# A minibinder for a Niastella AraC effector-binding protein

The target was an AraC effector-binding domain-containing protein from Niastella, possibly just one domain of it: MKLLLGLMFMLLGVSRFYAIPVKDNYMSTYQDSAKTFIPEKTSLSSFNVLTVADTAFKVEDIGRLLGKGYGELFTYIDKHKLKAGKVMAFYNTPQLPFVFDAAVEVNRLPVGLTGKIKGKKIKGGDAVVVHYQGPYDQIGAAYAAITKWLKENNKKGVAQPFEVYLNDPVTVKDPQQLRTDVYQRIQ

The starting design was a 91-residue minibinder: GSGFMVFVYLNLDDPSDGVTYFVRSAGSDTFERHRVEPGDGKSPSELVRQAFEQILAAVAADPELSDEERRELREAIEEMRRRAEALLAAQ

Here is the predicted structure of the unmutated complex.
Amino acid sequence: MKLLLGLMFMLLGVSRFYAIPVKDNYMSTYQDSAKTFIPEKTSLSSFNVLTVADTAFKVEDIGRLLGKGYGELFTYIDKHKLKAGKVMAFYNTPQLPFVFDAAVEVNRLPVGLTGKIKGKKIKGGDAVVVHYQGPYDQIGAAYAAITKWLKENNKKGVAQPFEVYLNDPVTVKDPQQLRTDVYQRIQ
Amino acid sequence: GSGFMVFVYLNLDDPSDGVTYFVRSAGSDTFERHRVEPGDGKSPSELVRQAFEQILAAVAADPELSDEERRELREAIEEMRRRAEALLAAQ
């Protein structure tokens, strides 16, 4: 048995999507903080990912399950002499149970994959990105900013949104310094 | 950009097989694979200590890190080393 140490995501304490609607309803005196999360239109190149799907029935399990998925992906990457790039997550559901893919960018897709690791080519095209900085339990503000941008620009989201983790809560102790890019492809 | 990130890979079925680790330097989007190869007379504990010394050196040499970021990374990496050594001792 091979063990990967240095798991990026140990614990996520609160649903990112659950916390936002409640606070907006009761904070009539607060300034709208959407100004700090301004979506930028961008263009993505196509890229390859290896993925491991999982489902979290509790918010507090997401970090552990992502870490487990990344451990399996990096073990495969090492064994098959692939090169790892961005560390990512693709979310299929906005609420519990969270259905998601732990994902790592790779330089090429292997042939003959069997079992739970899947290879996918993610098509490029137009997207919006939010360069989110802050705790993971408040990341729903980035998704709200994207939703607002789409309405204001008469655009529609296509395909899963995904998160790119720029640093790691294992090594970044102040949650206000965590950095995550949130992407939504658009049409 | 991206921040510093590290994964350490131990072969618990054969701890004398060497240690592989992946480092993404601050400001990079890609991981670099590094390996501490097995050598004559190296114990599993020596291989782990060497790998973590190399990781700490990578932190010290990374020009994109602030002094506070280096201190926090060093502390986290030292905790990872202690956990790795405890796993080897439990074998």

The site on the target combined a hydrophobic N-terminal helix, a helix carrying F74 and D78, the stretch from A84 to V87, and a loop running from L166 to T171. At the start, binder F7, F22 and F31 gathered around target F74, and binder R33 formed a salt bridge with target D78. Binder G1 hydrogen-bonded to target R179, and binder G3 and R24 to the backbone of target L166.

All structures were computed, and every effect on binding was inferred from those models rather than measured. Each step made replacements in the binder's current lead, initially the starting design, and was compared with it.

## S2→P and V8→L

Predicted affinity increased with S2→P and V8→L, and this design became the current lead. Proline only grazed target L166 and R179, as serine had. On the binder's first strand, L8 reached target L5, whereas valine had had no consistent partner. Added hydrophobic contact or a stiffer N-terminus may have helped, but the replacements were not tested separately.

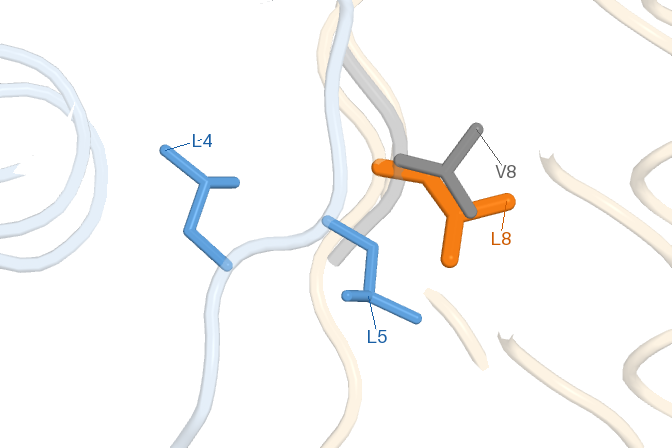
Binder V8→L near target L4 and L5, with the old side chain gray, the new one orange and target residues blue. In every panel, a dashed line is a polar contact in that particular model; the description keeps to bonds found in a majority of the models.

## L73→R

L73→R was predicted to be neutral and was not kept. From the binder's second helix, either side chain lay against target T171, suggesting that arginine's aliphatic stem could stand in for leucine.

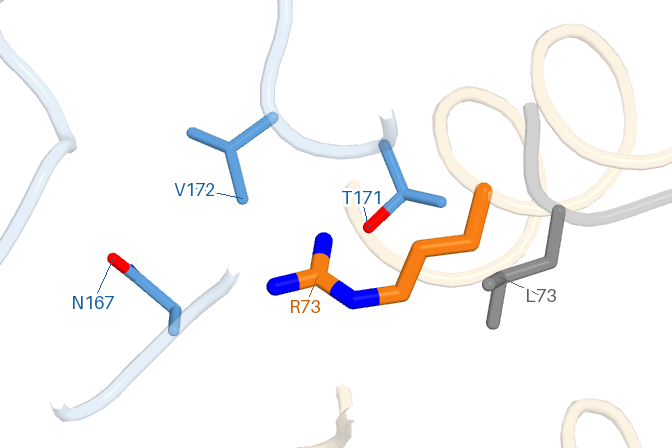
Binder L73→R with target N167, T171 and V172.

## M5→V and D13→M

With M5→V and D13→M, the design ranked far lower and was discarded. Binder M5, on the first strand, had rested against target D168, while loop residue D13 had brushed target M1 and K2. The variant could not be placed reliably on the target, so contacts could not show which replacement was responsible.

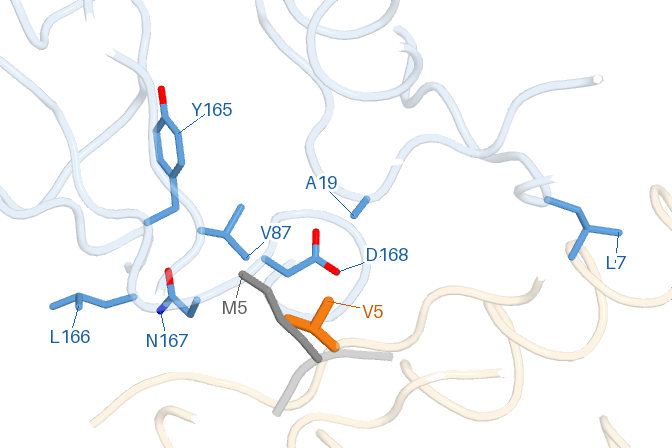
Binder M5→V with target L7, A19, V87 and Y165 through D168.

## L10→F

The calculation favored L10→F, which joined the current lead. In this binder loop, leucine had sat against target L5, while phenylalanine only skimmed target L7 and F9. Elsewhere, binder M80 gained contact with target L11, and binder E72 lost contact with target K173. The local contacts did not explain the gain.

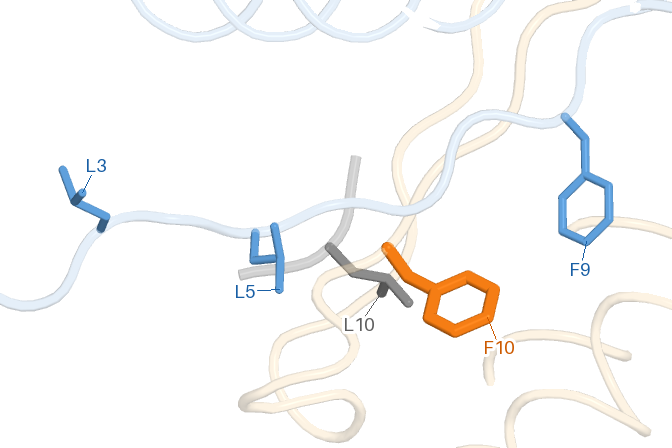
Binder L10→F with target L3, L5 and F9.

## L73→R with F10 present

Tried on the new lead, L73→R left predicted affinity essentially unchanged and was set aside. Arginine again preserved the contact with target T171. The binder shifted, bringing its M5 against target Y165 and its E72 against target V172, without any net advantage.

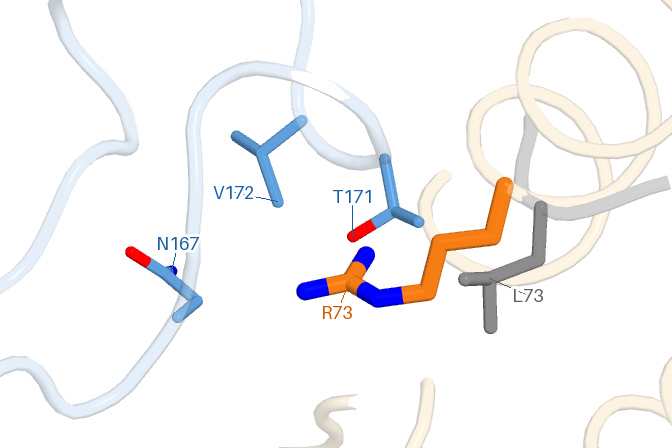
Binder L73→R near target N167, T171 and V172.

## Y9→L

The Y9→L variant was predicted to bind much more tightly and became the current lead. From the binder's first strand, tyrosine had contacted target M8 and D78, hydrogen-bonding to the latter. Leucine gave up those interactions and settled against target F74. A compact nonpolar side chain probably fitted beside that ring well enough to outweigh the lost hydrogen bond.

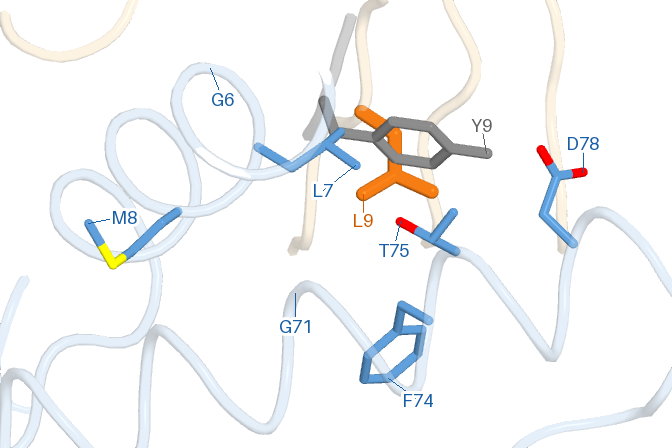
Binder Y9→L with target G6, L7, M8, G71, F74, T75 and D78.

## G1→Q

G1→Q ranked level with the current lead and was not adopted. Although the binder moved, its first residue still hydrogen-bonded to target R179. That bond used the binder's backbone, which may explain why adding a side chain mattered little.

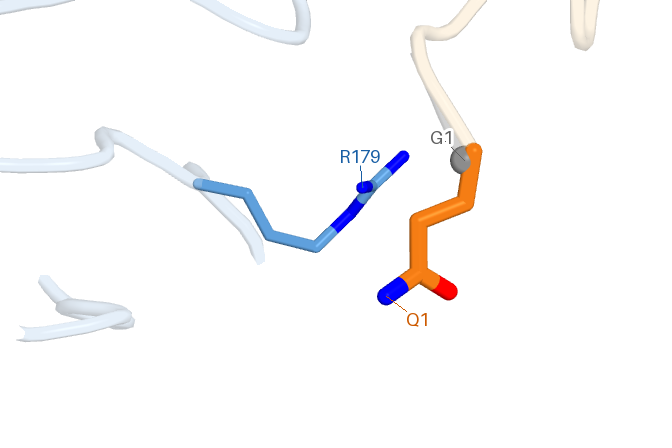
Binder G1→Q with target R179.

## R33→N

Predicted affinity decreased with R33→N, so arginine stayed. From the binder's third strand, R33 had formed a salt bridge with target D78, which the shorter, uncharged asparagine scarcely reached. Losing the charge pair may have contributed, though one replacement could not establish that it was required.

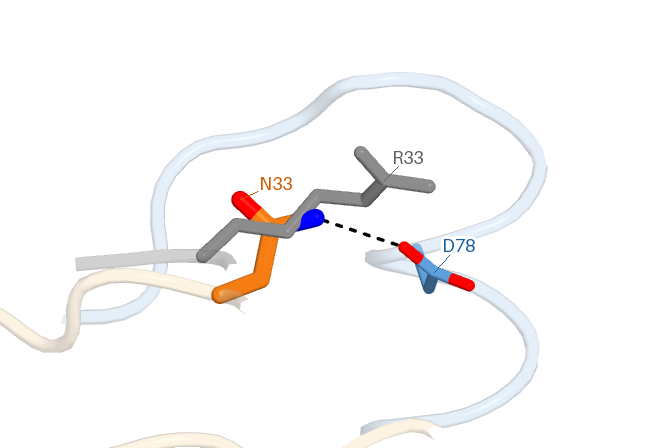
Binder R33→N with target D78.

## T30→E

The calculation was indifferent to T30→E, and it was left out. Both residues made only glancing contact from their binder loop with target A84 and G85, which offered the new carboxylate no charged partner.

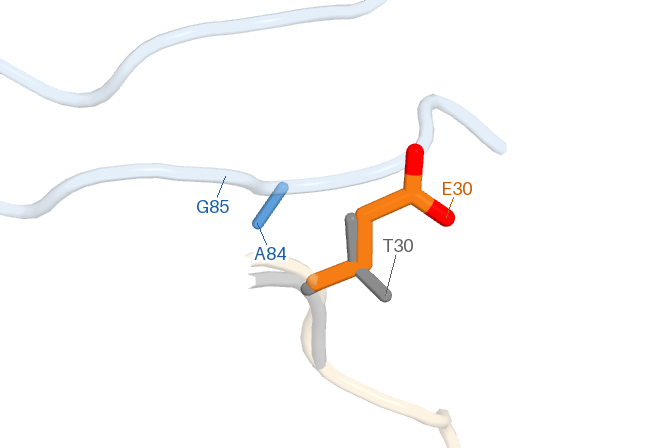
Binder T30→E with target A84 and G85.

## L9→T

L9→T was predicted to be deleterious and was rejected. Threonine lost leucine's contact with target F74 and merely brushed target L5, G6, T75 and D78. A new hydrogen bond from binder T20 to target D78 did not compensate. Threonine was probably too short and polar to fill the space beside the ring.

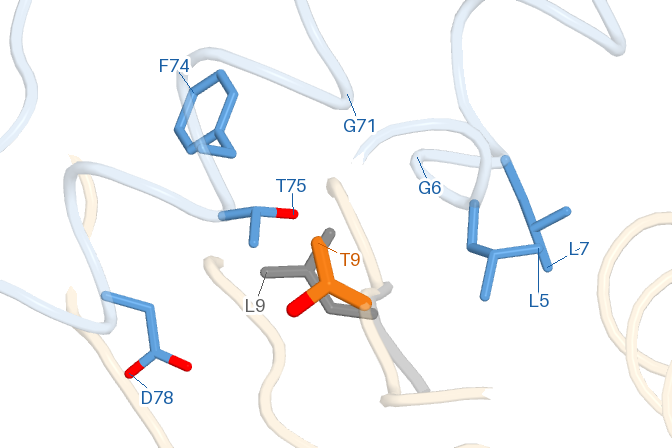
Binder L9→T with target L5, G6, L7, G71, F74, T75 and D78.

## R24→S and T30→Y

Together, R24→S and T30→Y were disfavored by the calculation, and neither was kept. Binder Y30 spread across target K83, A84, G85 and N107, a broader contact than threonine's. On the binder's second strand, however, serine lost arginine's hydrogen bond to the backbone of target L166, and the bond from binder G1 to target R179 also disappeared. These losses may have outweighed the added surface, although neither replacement was isolated.

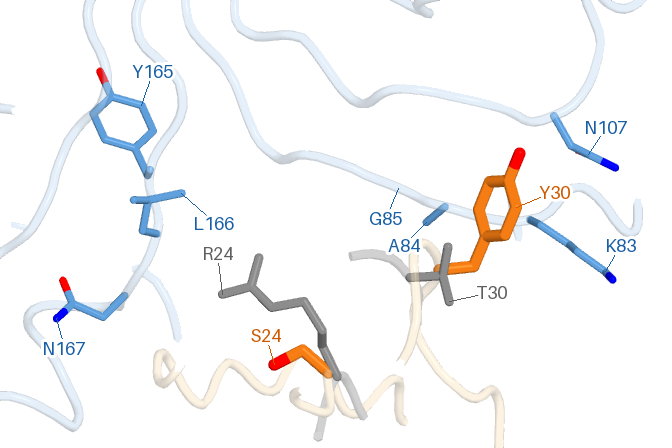
Binder T30→Y and R24→S with target K83, A84, G85, N107, Y165, L166 and N167.

## R33→K

R33→K made no appreciable difference to predicted affinity, and the current lead stood. Lysine retained the salt bridge with target D78, consistent with one long, positive side chain substituting for another.

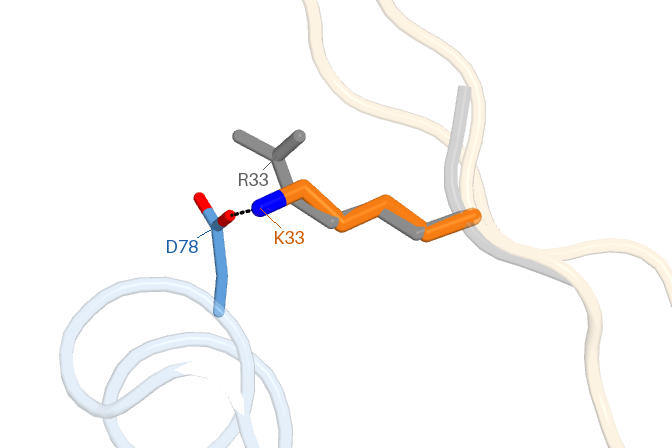
Binder R33→K with target D78.

## F10→L

Reversing the earlier replacement with F10→L was predicted to be neutral, so F10 remained. Phenylalanine had lightly touched target L3 and L7, and leucine did the same with target L3, L4 and L5. Phenylalanine's earlier advantage was not evident with binder L9 present, suggesting that it depended on context.

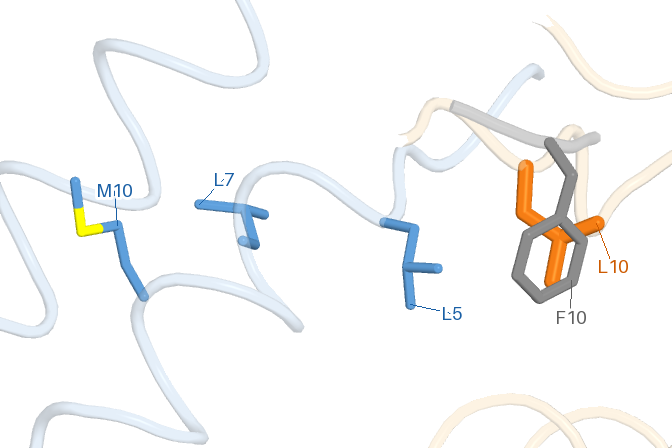
Binder F10→L with target L5, L7 and M10.

## F4→Y and M5→T

Predicted affinity fell sharply with F4→Y and M5→T, and both were dropped. Binder F4 had grazed target T171, and Y4 made a backbone hydrogen bond to it. Methionine had nestled against target V87, N167 and D168, but threonine only brushed the last two. The bonds from binder G1 to target R179, and from binder G3 and R24 to target L166, were lost, though R24 found the backbone of target Y165.

Both designs with a short, β-branched residue at binder position 5 had thus fared far worse in the calculation. Methionine's reach may have mattered, but each design also carried another replacement.

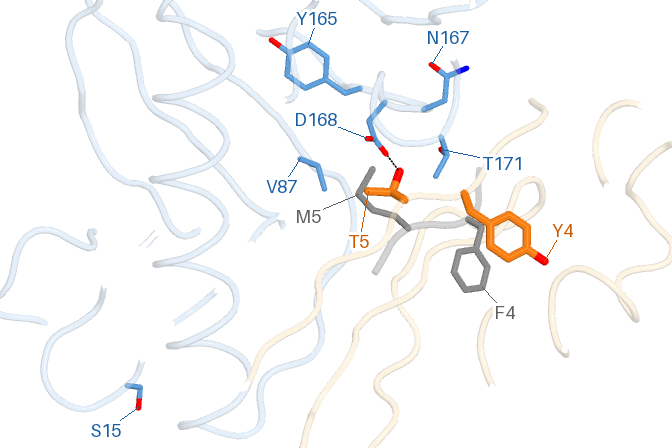
Binder M5→T and F4→Y with target S15, V87, Y165, N167, D168 and T171.

## L9→K and M80→F

The design with L9→K and M80→F was predicted to bind more weakly and was not carried forward. Binder K9 traded leucine's contact with target F74 for a salt bridge to target D78. On the binder's second helix, F80 reached target M10 and V170, where methionine had lacked a stable partner. Binder R33 also came near the like-charged target K81. The result fitted a preference for leucine at position 9, without ruling out a cost from F80.

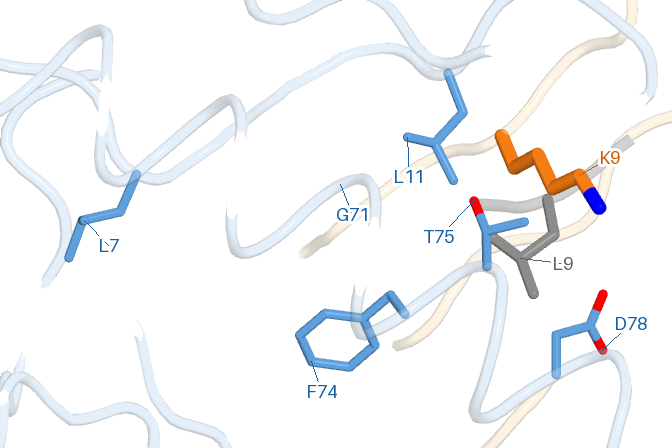
Binder L9→K with target L7, L11, G71, F74, T75 and D78.

## R33→S and R83→K

R33→S with R83→K ranked about the same as the current lead, which was retained. Serine lost the salt bridge with target D78, and binder K83, on the second helix, lost arginine's faint contact with target F9. Binder T20 gained a hydrogen bond to target D78, perhaps compensating. The salt bridge therefore appeared dispensable here, and its loss alone could not explain the R33→N result.

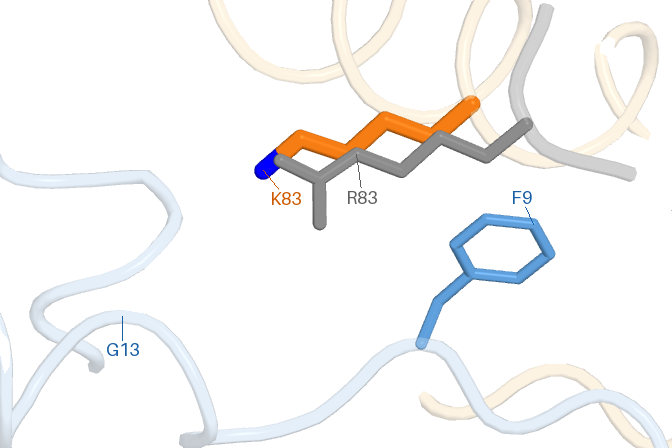
Binder R83→K with target F9 and G13.

## P2→D and G3→V

The calculation strongly disfavored P2→D with G3→V, and the pair was discarded. Aspartate, like proline, stayed at the fringe of target L166 and R179. Valine lost glycine's backbone-to-backbone hydrogen bond with target L166. Binder G1 also lost its bond to target R179, and binder F7 its contact with target Y70. Valine may have restricted a backbone shape that glycine allowed, though aspartate could share the responsibility.

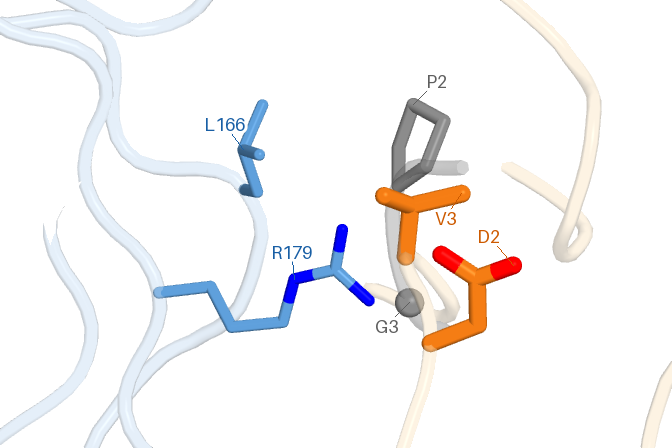
Binder G3→V and P2→D with target L166 and R179.

## The final design

The best design overall was the lead established by Y9→L, carrying S2→P, V8→L, Y9→L and L10→F. It ranked far higher than the start, and its interface was predicted with confidence.

Its sequence was: GPGFMVFLLFNLDDPSDGVTYFVRSAGSDTFERHRVEPGDGKSPSELVRQAFEQILAAVAADPELSDEERRELREAIEEMRRRAEALLAAQ

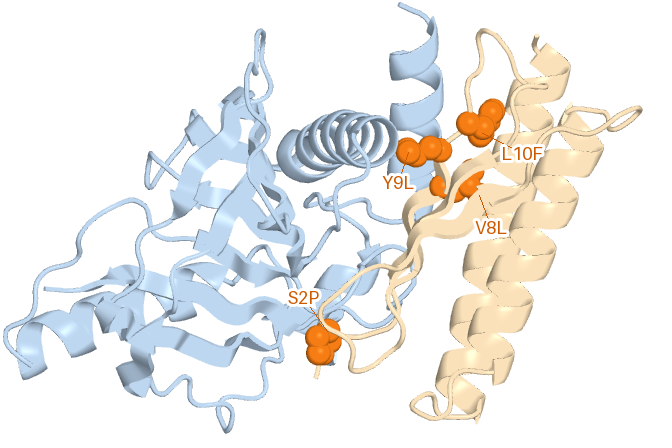
The final complex, with the target pale blue, the binder pale orange and side chains that differ from the start as orange spheres.

## What this target wants from a binder

The predictions favored a hydrophobic cluster around target F74, supplied by binder F7, L9, F22 and F31. The three phenylalanines were never varied, so the direct evidence came from position 9, where leucine ranked above both bulky tyrosine and small, polar threonine. Designs that instead reached target D78 from this position, by hydrogen bond or salt bridge, ranked below the leucine design.

The calculation also favored keeping the binder's N-terminal region against the target's L166 loop. That meant glycine at binder position 3, a long nonpolar methionine at 5 and arginine at 24, with the G1 backbone bonded to target R179. Shortening residue 5 or 24, or enlarging residue 3, accompanied predicted losses, although always alongside another replacement.

At binder position 33, the models accepted arginine or lysine opposite target D78, tolerated serine in combination with R83→K, and disfavored asparagine. Binder positions 1, 30 and 73 accepted the single replacements tried, and position 10 took either leucine or phenylalanine once L9 was present. Extra contacts at the edges brought no predicted benefit in designs that gave up the nonpolar fit at position 9 or the hydrogen bonds to target L166.